The target is a GNAT family acetyltransferase from Bacteroidota.

Target sequence: MNYTIKDISATEAYTVRHPVLRNGKPIDSCIFDGDNLSSTFHLGVFIDNKLVGVCSFFKCNHQLLTEEFQYQLRGMAVLNTYQNKGLGNVILNYGETLLKEKNMNVIWCNAREKALNFYKKMGYKIIGEPFNIKDIGLHYVMWKKL

Starting minibinder: MKLKLKNFLDVIEKGKEILKEKGKEPKEVYIPELKMKDGKQIAKIKYIDKDGKERKLNAILYEDGTLKLEFLN

Predicted structure:
């Protein structure tokens, strides 16, 4: 499968973030605090010049992790017809590589229960207790040393 | 030489090793784009050389594990 991965704008990320994560809600519901900070970056995977998958990386430390240089992964989304083809794996692997080149220590995310196997296969581990997000469900903090 | 490189990180790490062996002294390495095309991984790599100039290359990993560097400047 041919694909291209590169930096994208926050506005571009919304075109995938919204239909996948906020379907049926106002477009501004997919805007995250910090989307436009200079330390934030967004990645897109393209098939035939179409943006089909996205994820975003925020400089943010989690209280349960002791490393100084951490990033939070948010907004992992792949368009429904492009799911289960390994595109989430390759975009996340690319982002982790970029963070390694920036000398970051740890990446972490708030993972939905249904995504646990995806992150475990990518080498992430659970820390702390599960928690519930209203109207979304059970979540886990998952992390990986870079 | 034929190498078994399996992922994007290996392409970058091996590319950096080759640059050092060629005396390029790469600093501030940046990878703005990765492509998978026809079974090949193609990473665009930028770095700052010893004289402070930005250099650009493509690192191409073929299916047989061969890594080729194409210097653009």
């Amino acid at each position: 499968m041919n694909y291209t991965i590169k930096d994208i704008s926050a506005t571009e990320a919304y075109t995938v973030r919204h239909p996948v994560l906020r379907n049926g809600k106002p477009i501004d519901s997919c805007i995250f605090d910090g989307d436009n900070l200079s330390s934030t970056f967004h990645l897109g995977v393209f098939i035939d010049n179409k943006l089909v998958g996205v994820c975003s990386f925020f400089k943010c430390n989690h209280q349960l992790l002791t490393e100084e240089f951490q990033y939070q992964l948010r907004g992992m989304a792949v368009l429904n017809t492009y799911q289960n083809k390994g595109l989430g794996n390759v975009i996340l692997n690319y982002g982790e590589t970029l963070l390694k080149e920036k000398n970051m220590n740890v990446i972490w995310c708030n993972a939905r229960e249904k995504a646990l196997n995806f992150y475990k296969k990518m080498g992430y581990k659970i820390i702390g207790e599960p928690f519930n997000i209203k109207d979304i469900g059970l979540h886990y903090v998952m992390w990986k040393k870079l | 030489m034929k190498l078994k490189l399996k992922n994007f990180l290996d392409v970058i790490e091996k590319g950096k090793e080759i640059l050092k062996e060629k005396g390029k002294e790469p600093k501030e390495v940046y990878i703005p784009e990765l492509k998978m095309k026809d079974g090949k991984q193609i990473a665009k790599i930028k770095y700052i050389d010893k004289d402070g100039k930005e250099r650009k290359l493509n690192a191409i990993l073929y299916e047989d594990g061969t890594l080729k560097l194409e210097f653009l400047n």

All structures and binding outcomes here are computer predictions, not measurements.

Q: The binder's helix residues F8 and E13 sit by target Y94 and E101, respectively, while its strand residues E33 and K35 touch target T4. Is predicted binding diminished by F8W, E13D, E33M and K35R?

A: Yes, greatly. No reliable pose emerges, so the cause is unclear. The starting design remains the template.

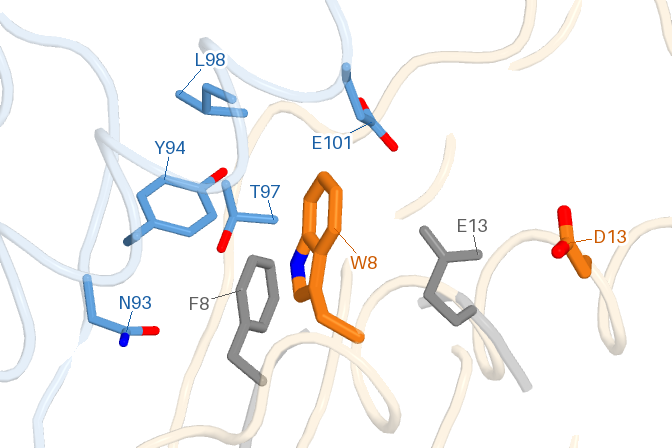
F8W and E13D near target Y94 and E101, with old side chains gray, new ones orange and target residues blue. Here and below, any dashes link polar atoms that lie close in one sampled model; the text follows the consensus of the predictions, so the two can differ.

Q: F8 rests on target Y94, I12 grazes T97 and E101, K35 touches T4, and D38 hydrogen-bonds to N2. Is the mutant with F8H, I12H, K35N and D38H a predicted upgrade?

A: No, a steep downgrade, with no dependable pose. Histidines may be too polar for the helix face.

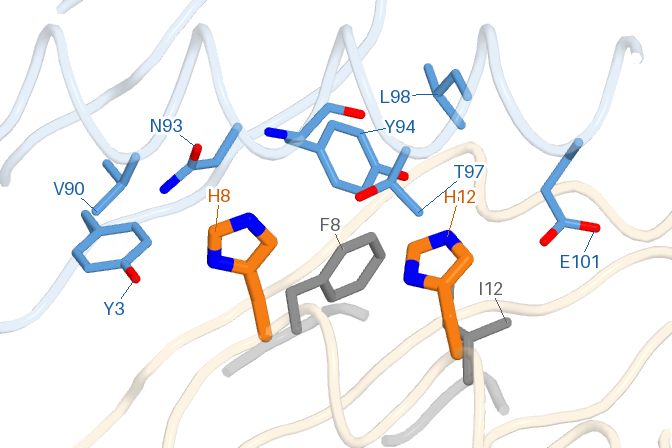
F8H and I12H beside target Y94, T97 and E101.

Q: L9 lies against target T97, I12 and E13 are near E101, and M36 pairs its backbone with Y3. How would modelled binding shift with L9I, I12S, E13S and M36W?

A: It would likely weaken sharply. With the pose uncertain, no single mutation can be blamed.

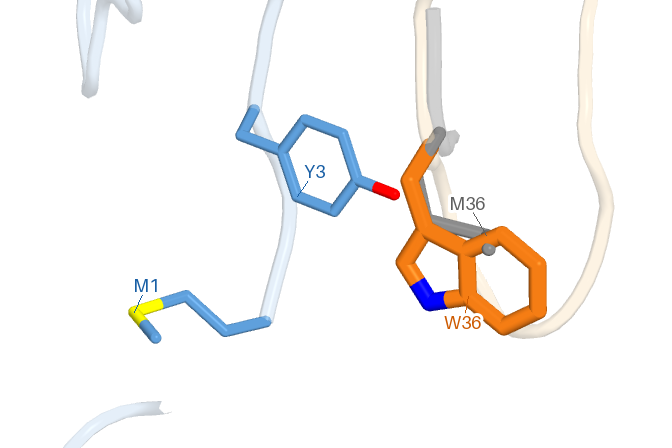
M36W beside target M1 and Y3.

Q: F8 contacts target Y94, P32 skims I5 through D7 and Y94, and M36 lies along Y3. Is predicted binding diminished by F8A, P32K and M36Q?

A: No; it is enhanced, and this becomes the template. Q36 keeps the pairing and adds a hydrogen bond to the backbone of target M1. A8 makes no steady contact, but L9 now reaches target N93 and Y94. A smaller residue 8 may let the helix settle, and losing proline may suit the strand, though the three share the credit.

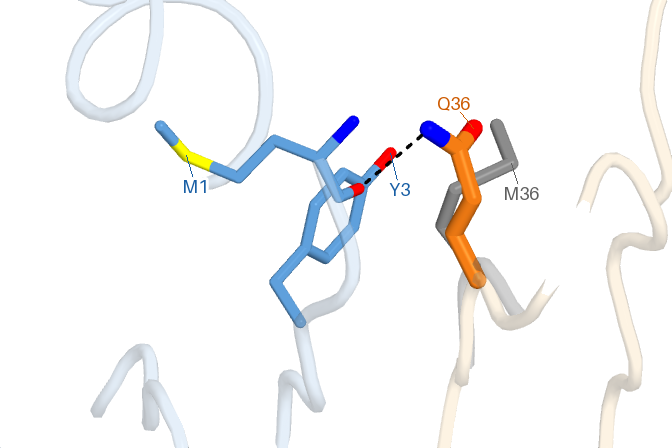
M36Q beside target M1 and Y3.

Q: L34 pairs with target I5 and leans on Y94, Q36 bonds to M1 and Y3, and D38 to N2. Do L34T, Q36M and D38K make a predicted upgrade?

A: No, a major downgrade, without a trustworthy pose. Threonine may cover target Y94 poorly, and methionine lacks glutamine's hydrogen-bonding amide.

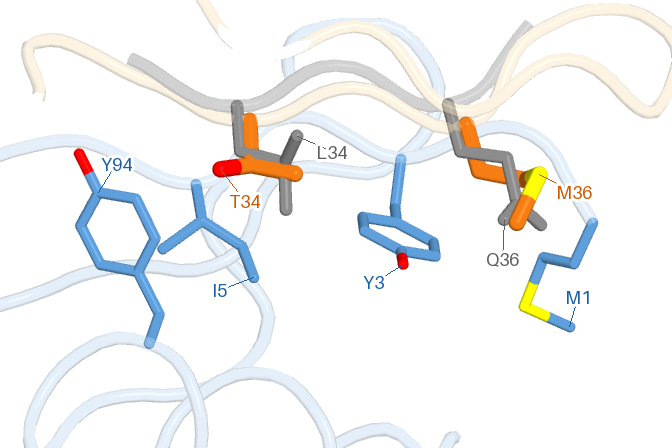
L34T and Q36M near target Y3, I5 and Y94.

Q: I31 sits on target Y94 and L98, while E33 touches T4 and K6 and makes a backbone hydrogen bond to Y94. How would computed binding shift with I31V and E33V?

A: It would likely fall steeply, and no convincing pose is found. Valine suits strands but may be too short for these contacts.

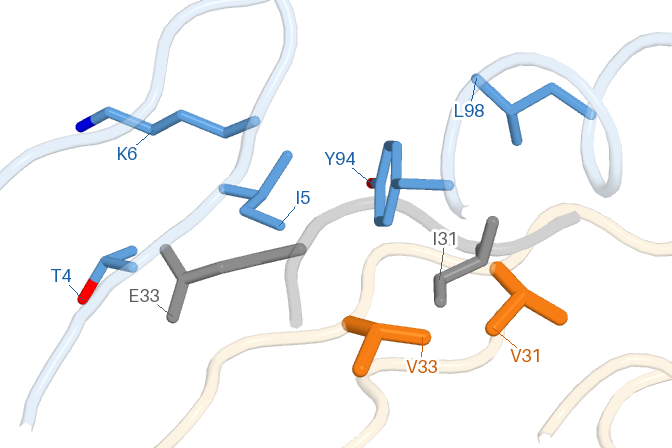
E33V and I31V laid onto the template's pose, near target T4, K6, Y94 and L98.

Q: I12 contacts target T97, and I31 covers Y94 and L98. Is predicted binding diminished by I12F and I31L?

A: No; it is enhanced, and both enter the template. L31 keeps isoleucine's partners, while F12 spans target T97, L98 and E101. The ring plausibly buries more of the target helix, though neither mutation is tested alone.

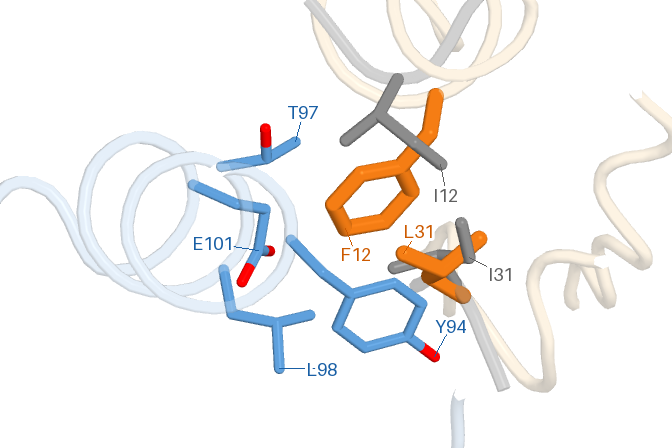
I12F and I31L against target Y94, T97, L98 and E101.

Q: K32 only brushes target K6 and Y94, K35 brushes Y3 and T4, and K37 brushes N2. Are K32H, K35Y and K37Q a predicted upgrade?

A: No, a large downgrade. H32 gains a backbone hydrogen bond to target Y94 and Y35 meets T4, while L9 leaves T97. These contacts hardly explain so large a drop.

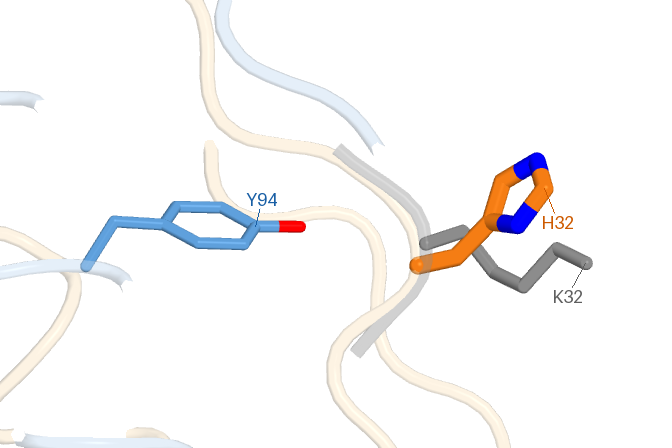
K32H beside target Y94.

Q: F12 covers target T97, L98 and E101, V29 grazes E101, and Q36 pairs with Y3. How would modelled binding shift with F12L, V29I and Q36E?

A: It would likely weaken. E36 keeps the pairing, but L12 holds only target E101, I29 has no steady partner, and L9 leaves Y94. Thinner helix packing is the probable cause.

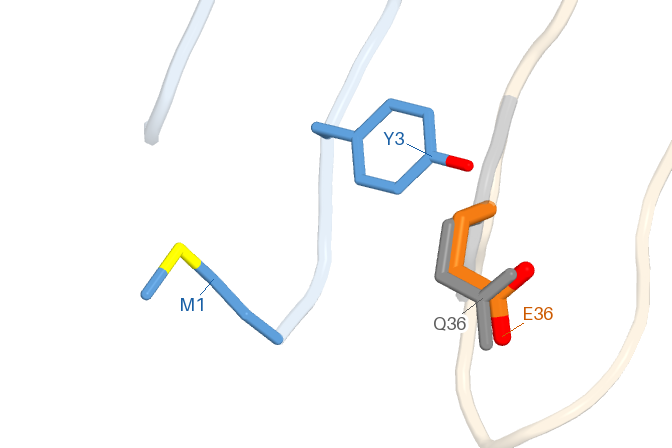
Q36E beside target M1 and Y3.

Q: F12 and L31 share target L98, and Q36 lies along Y3. Is predicted binding diminished by F12K, L31A and Q36S?

A: Yes, severely. S36 stays paired and K12 forms a salt bridge with target E101, but neither K12 nor A31 packs against Y94 or L98. A charge pair seems poor compensation for that hydrophobic cover.

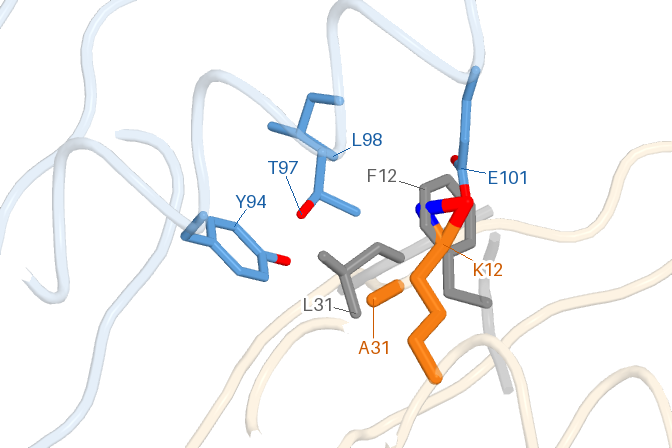
F12K and L31A near target Y94, L98 and E101.

Q: L9, F12 and L31 together cover target Y94, T97, L98 and E101. Is the mutant with L9M, F12K and L31R a predicted upgrade?

A: No, a heavy downgrade. M9 keeps only target Y94, K12 scarcely reaches E101, and R31 has no steady contact. Despite a new salt bridge from K32 to target E101, charged residues appear ill suited to the nonpolar centre.

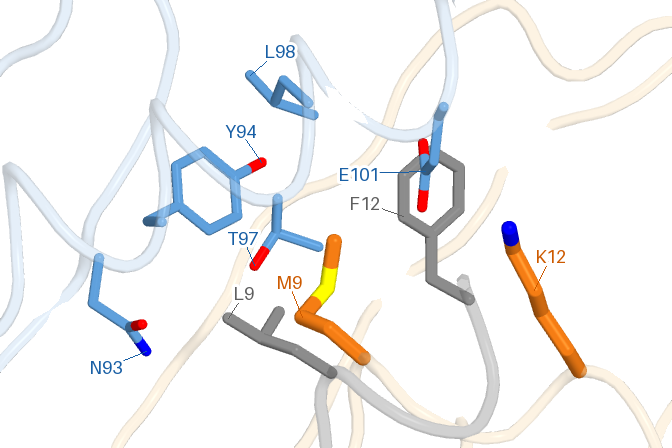
L9M and F12K near target Y94, T97 and E101.

Q: L9 rests on target Y94 and T97, while K14, E28 and Y30 have no steady target contact. How would computed binding shift with L9Y, K14T, E28A and Y30F?

A: It would probably strengthen, and all four join the template. Y9 packs against target K100 and makes backbone hydrogen bonds to N93 and T97. N7 and A8 now engage target N93, and A8 meets Y94, although F12 loses L98. Tyrosine may reseat the helix, its ring suiting lysine's long carbon chain, but the other three could help indirectly.

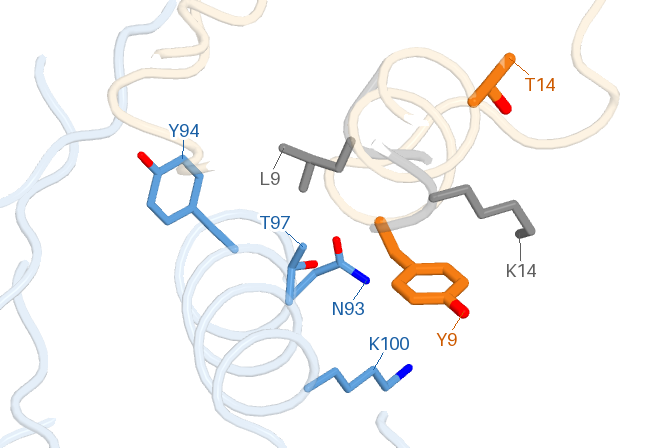
L9Y and K14T, with target N93, Y94, T97 and K100.

Q: Neither G15 in the helix nor E25 in a loop steadily touches the target. Is predicted binding diminished by G15A and E25K?

A: No, it is essentially undiminished. Both stay out of contact, which probably explains it, and the template stands.

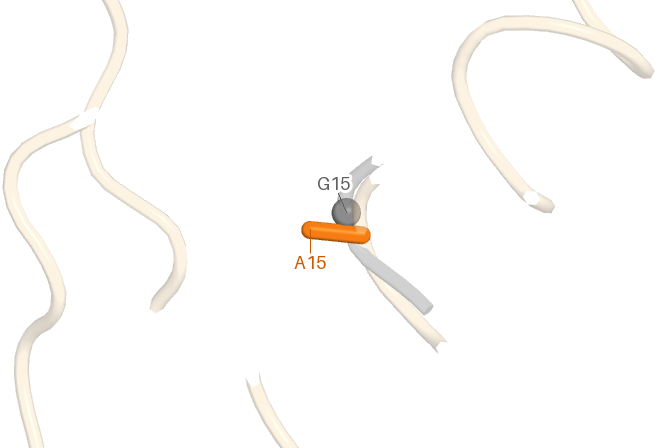
G15A, with no target residue close enough to draw.

Q: K27 and A59 in strands, and D51 in a loop, also lack steady target contacts. Are K27L, D51N and A59V a predicted upgrade?

A: No, a downgrade. None gains a partner; elsewhere, Q41 loses its hydrogen bond to target Y3 and D38 adds one to N2. An indirect effect on the fold is possible, but the contacts leave it unexplained.

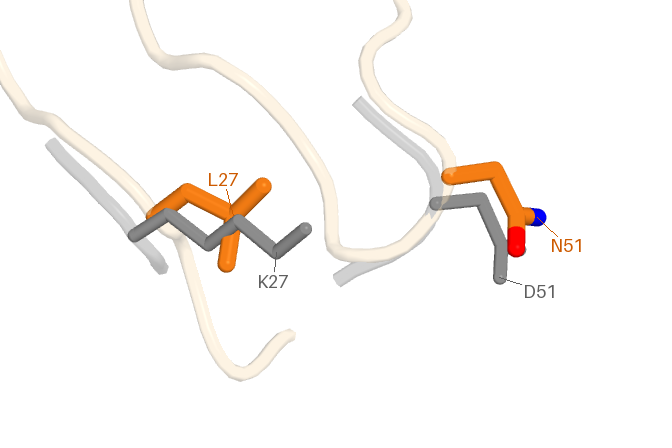
K27L and D51N, with no target residue close enough to draw.

Q: Y9 engages target N93, T97 and K100, F12 covers T97 and E101, K32's backbone bonds to Y94, and Q36 bonds to M1 and Y3. How would modelled binding shift on reverting with Y9L, F12I, K32P and Q36M?

A: It would likely weaken greatly. L9 and I12 still pack, but the hydrogen bonds from 9 and 32 vanish, as does the one to target M1. N7 and A8 also let go, suggesting that the helix's seating depends on its neighbours.

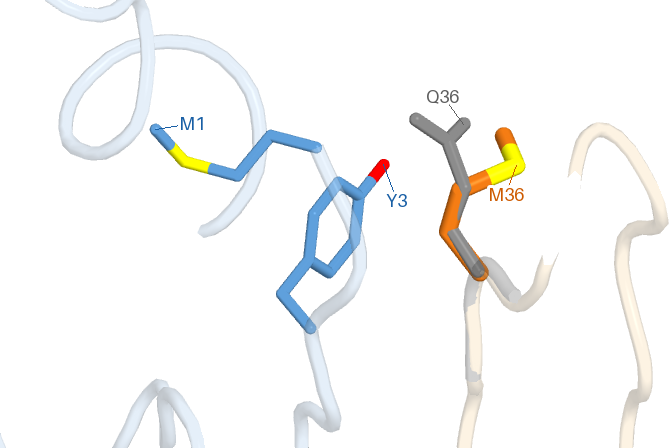
Q36M beside target M1 and Y3.

Q: Y9 lies against target K100, F12 against T97 and E101, and L31 against Y94 and L98, while K32 bonds to Y94. Is predicted binding diminished by Y9E, F12I, L31I and K32P?

A: Yes, drastically. E9 forms a salt bridge with target K100 and I31 packs well, but I12 and P32 only graze the target, and N7 and A8 detach. Again, a salt bridge seems not to replace close packing.

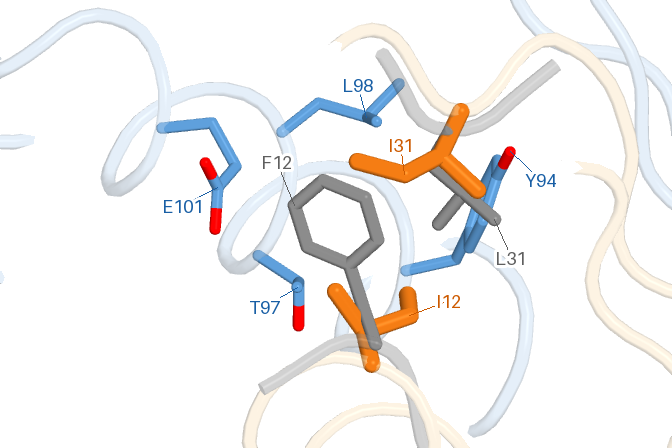
L31I and F12I near target Y94, T97, L98 and E101.

Q: N7 and A8 contact target N93, A8 also meets Y94, and K37 and D38 hold N2. Do N7Q, A8N, K37L and D38V make a predicted upgrade?

A: No, a severe downgrade, with no credible pose. Asparagine may crowd the snug site at 8, though changes near target N2 could matter as much.

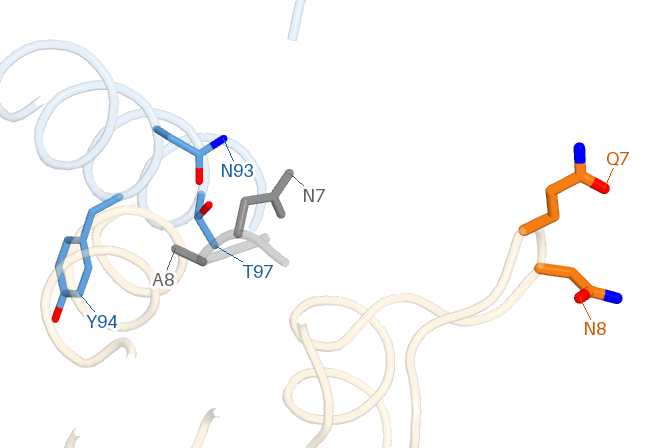
A8N and N7Q laid onto the template's pose, near target N93, Y94 and T97.

The best design carries F8A, L9Y, I12F, K14T, E28A, Y30F, I31L, P32K and M36Q. It has a confidently modelled interface and is predicted to bind far better than the start.

Final sequence: MKLKLKNAYDVFETGKEILKEKGKEPKAVFLKELKQKDGKQIAKIKYIDKDGKERKLNAILYEDGTLKLEFLN

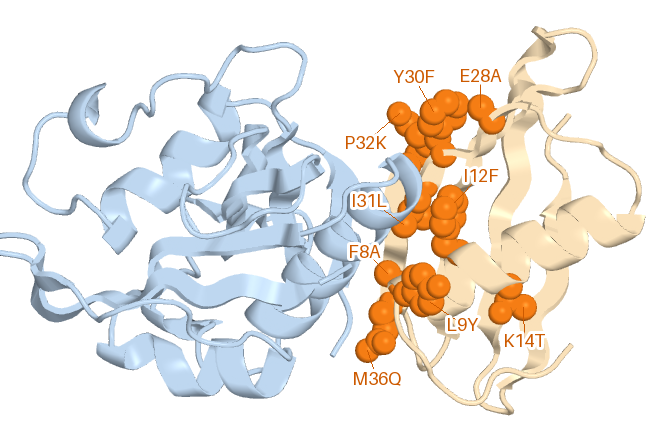
The final complex, target pale blue and binder pale orange, with side chains that differ from the start as orange spheres.

The predictions favor a binder that pairs a strand with target Y3 and I5 while covering the target helix from N93 to E101. On the binder's helix, they favor a small residue at 8 against target N93 and Y94, tyrosine at 9 against K100, and phenylalanine at 12 over T97 and E101, with binder K16 supplying a salt bridge to E101. On its strand, they favor leucines at 31 and 34 around target Y94, lysine over proline at 32, and glutamine at 36 reaching the backbone of target M1. Binder E33 and D38 are retained, contacting target K6 and N2, respectively.

The predictions disfavor shrinking the hydrophobic side chains at binder positions 12, 31 and 34, enlarging 8, or trading packing at 9 and 12 for salt bridges. Because every mutant combines mutations, these preferences are inferred from groups of changes.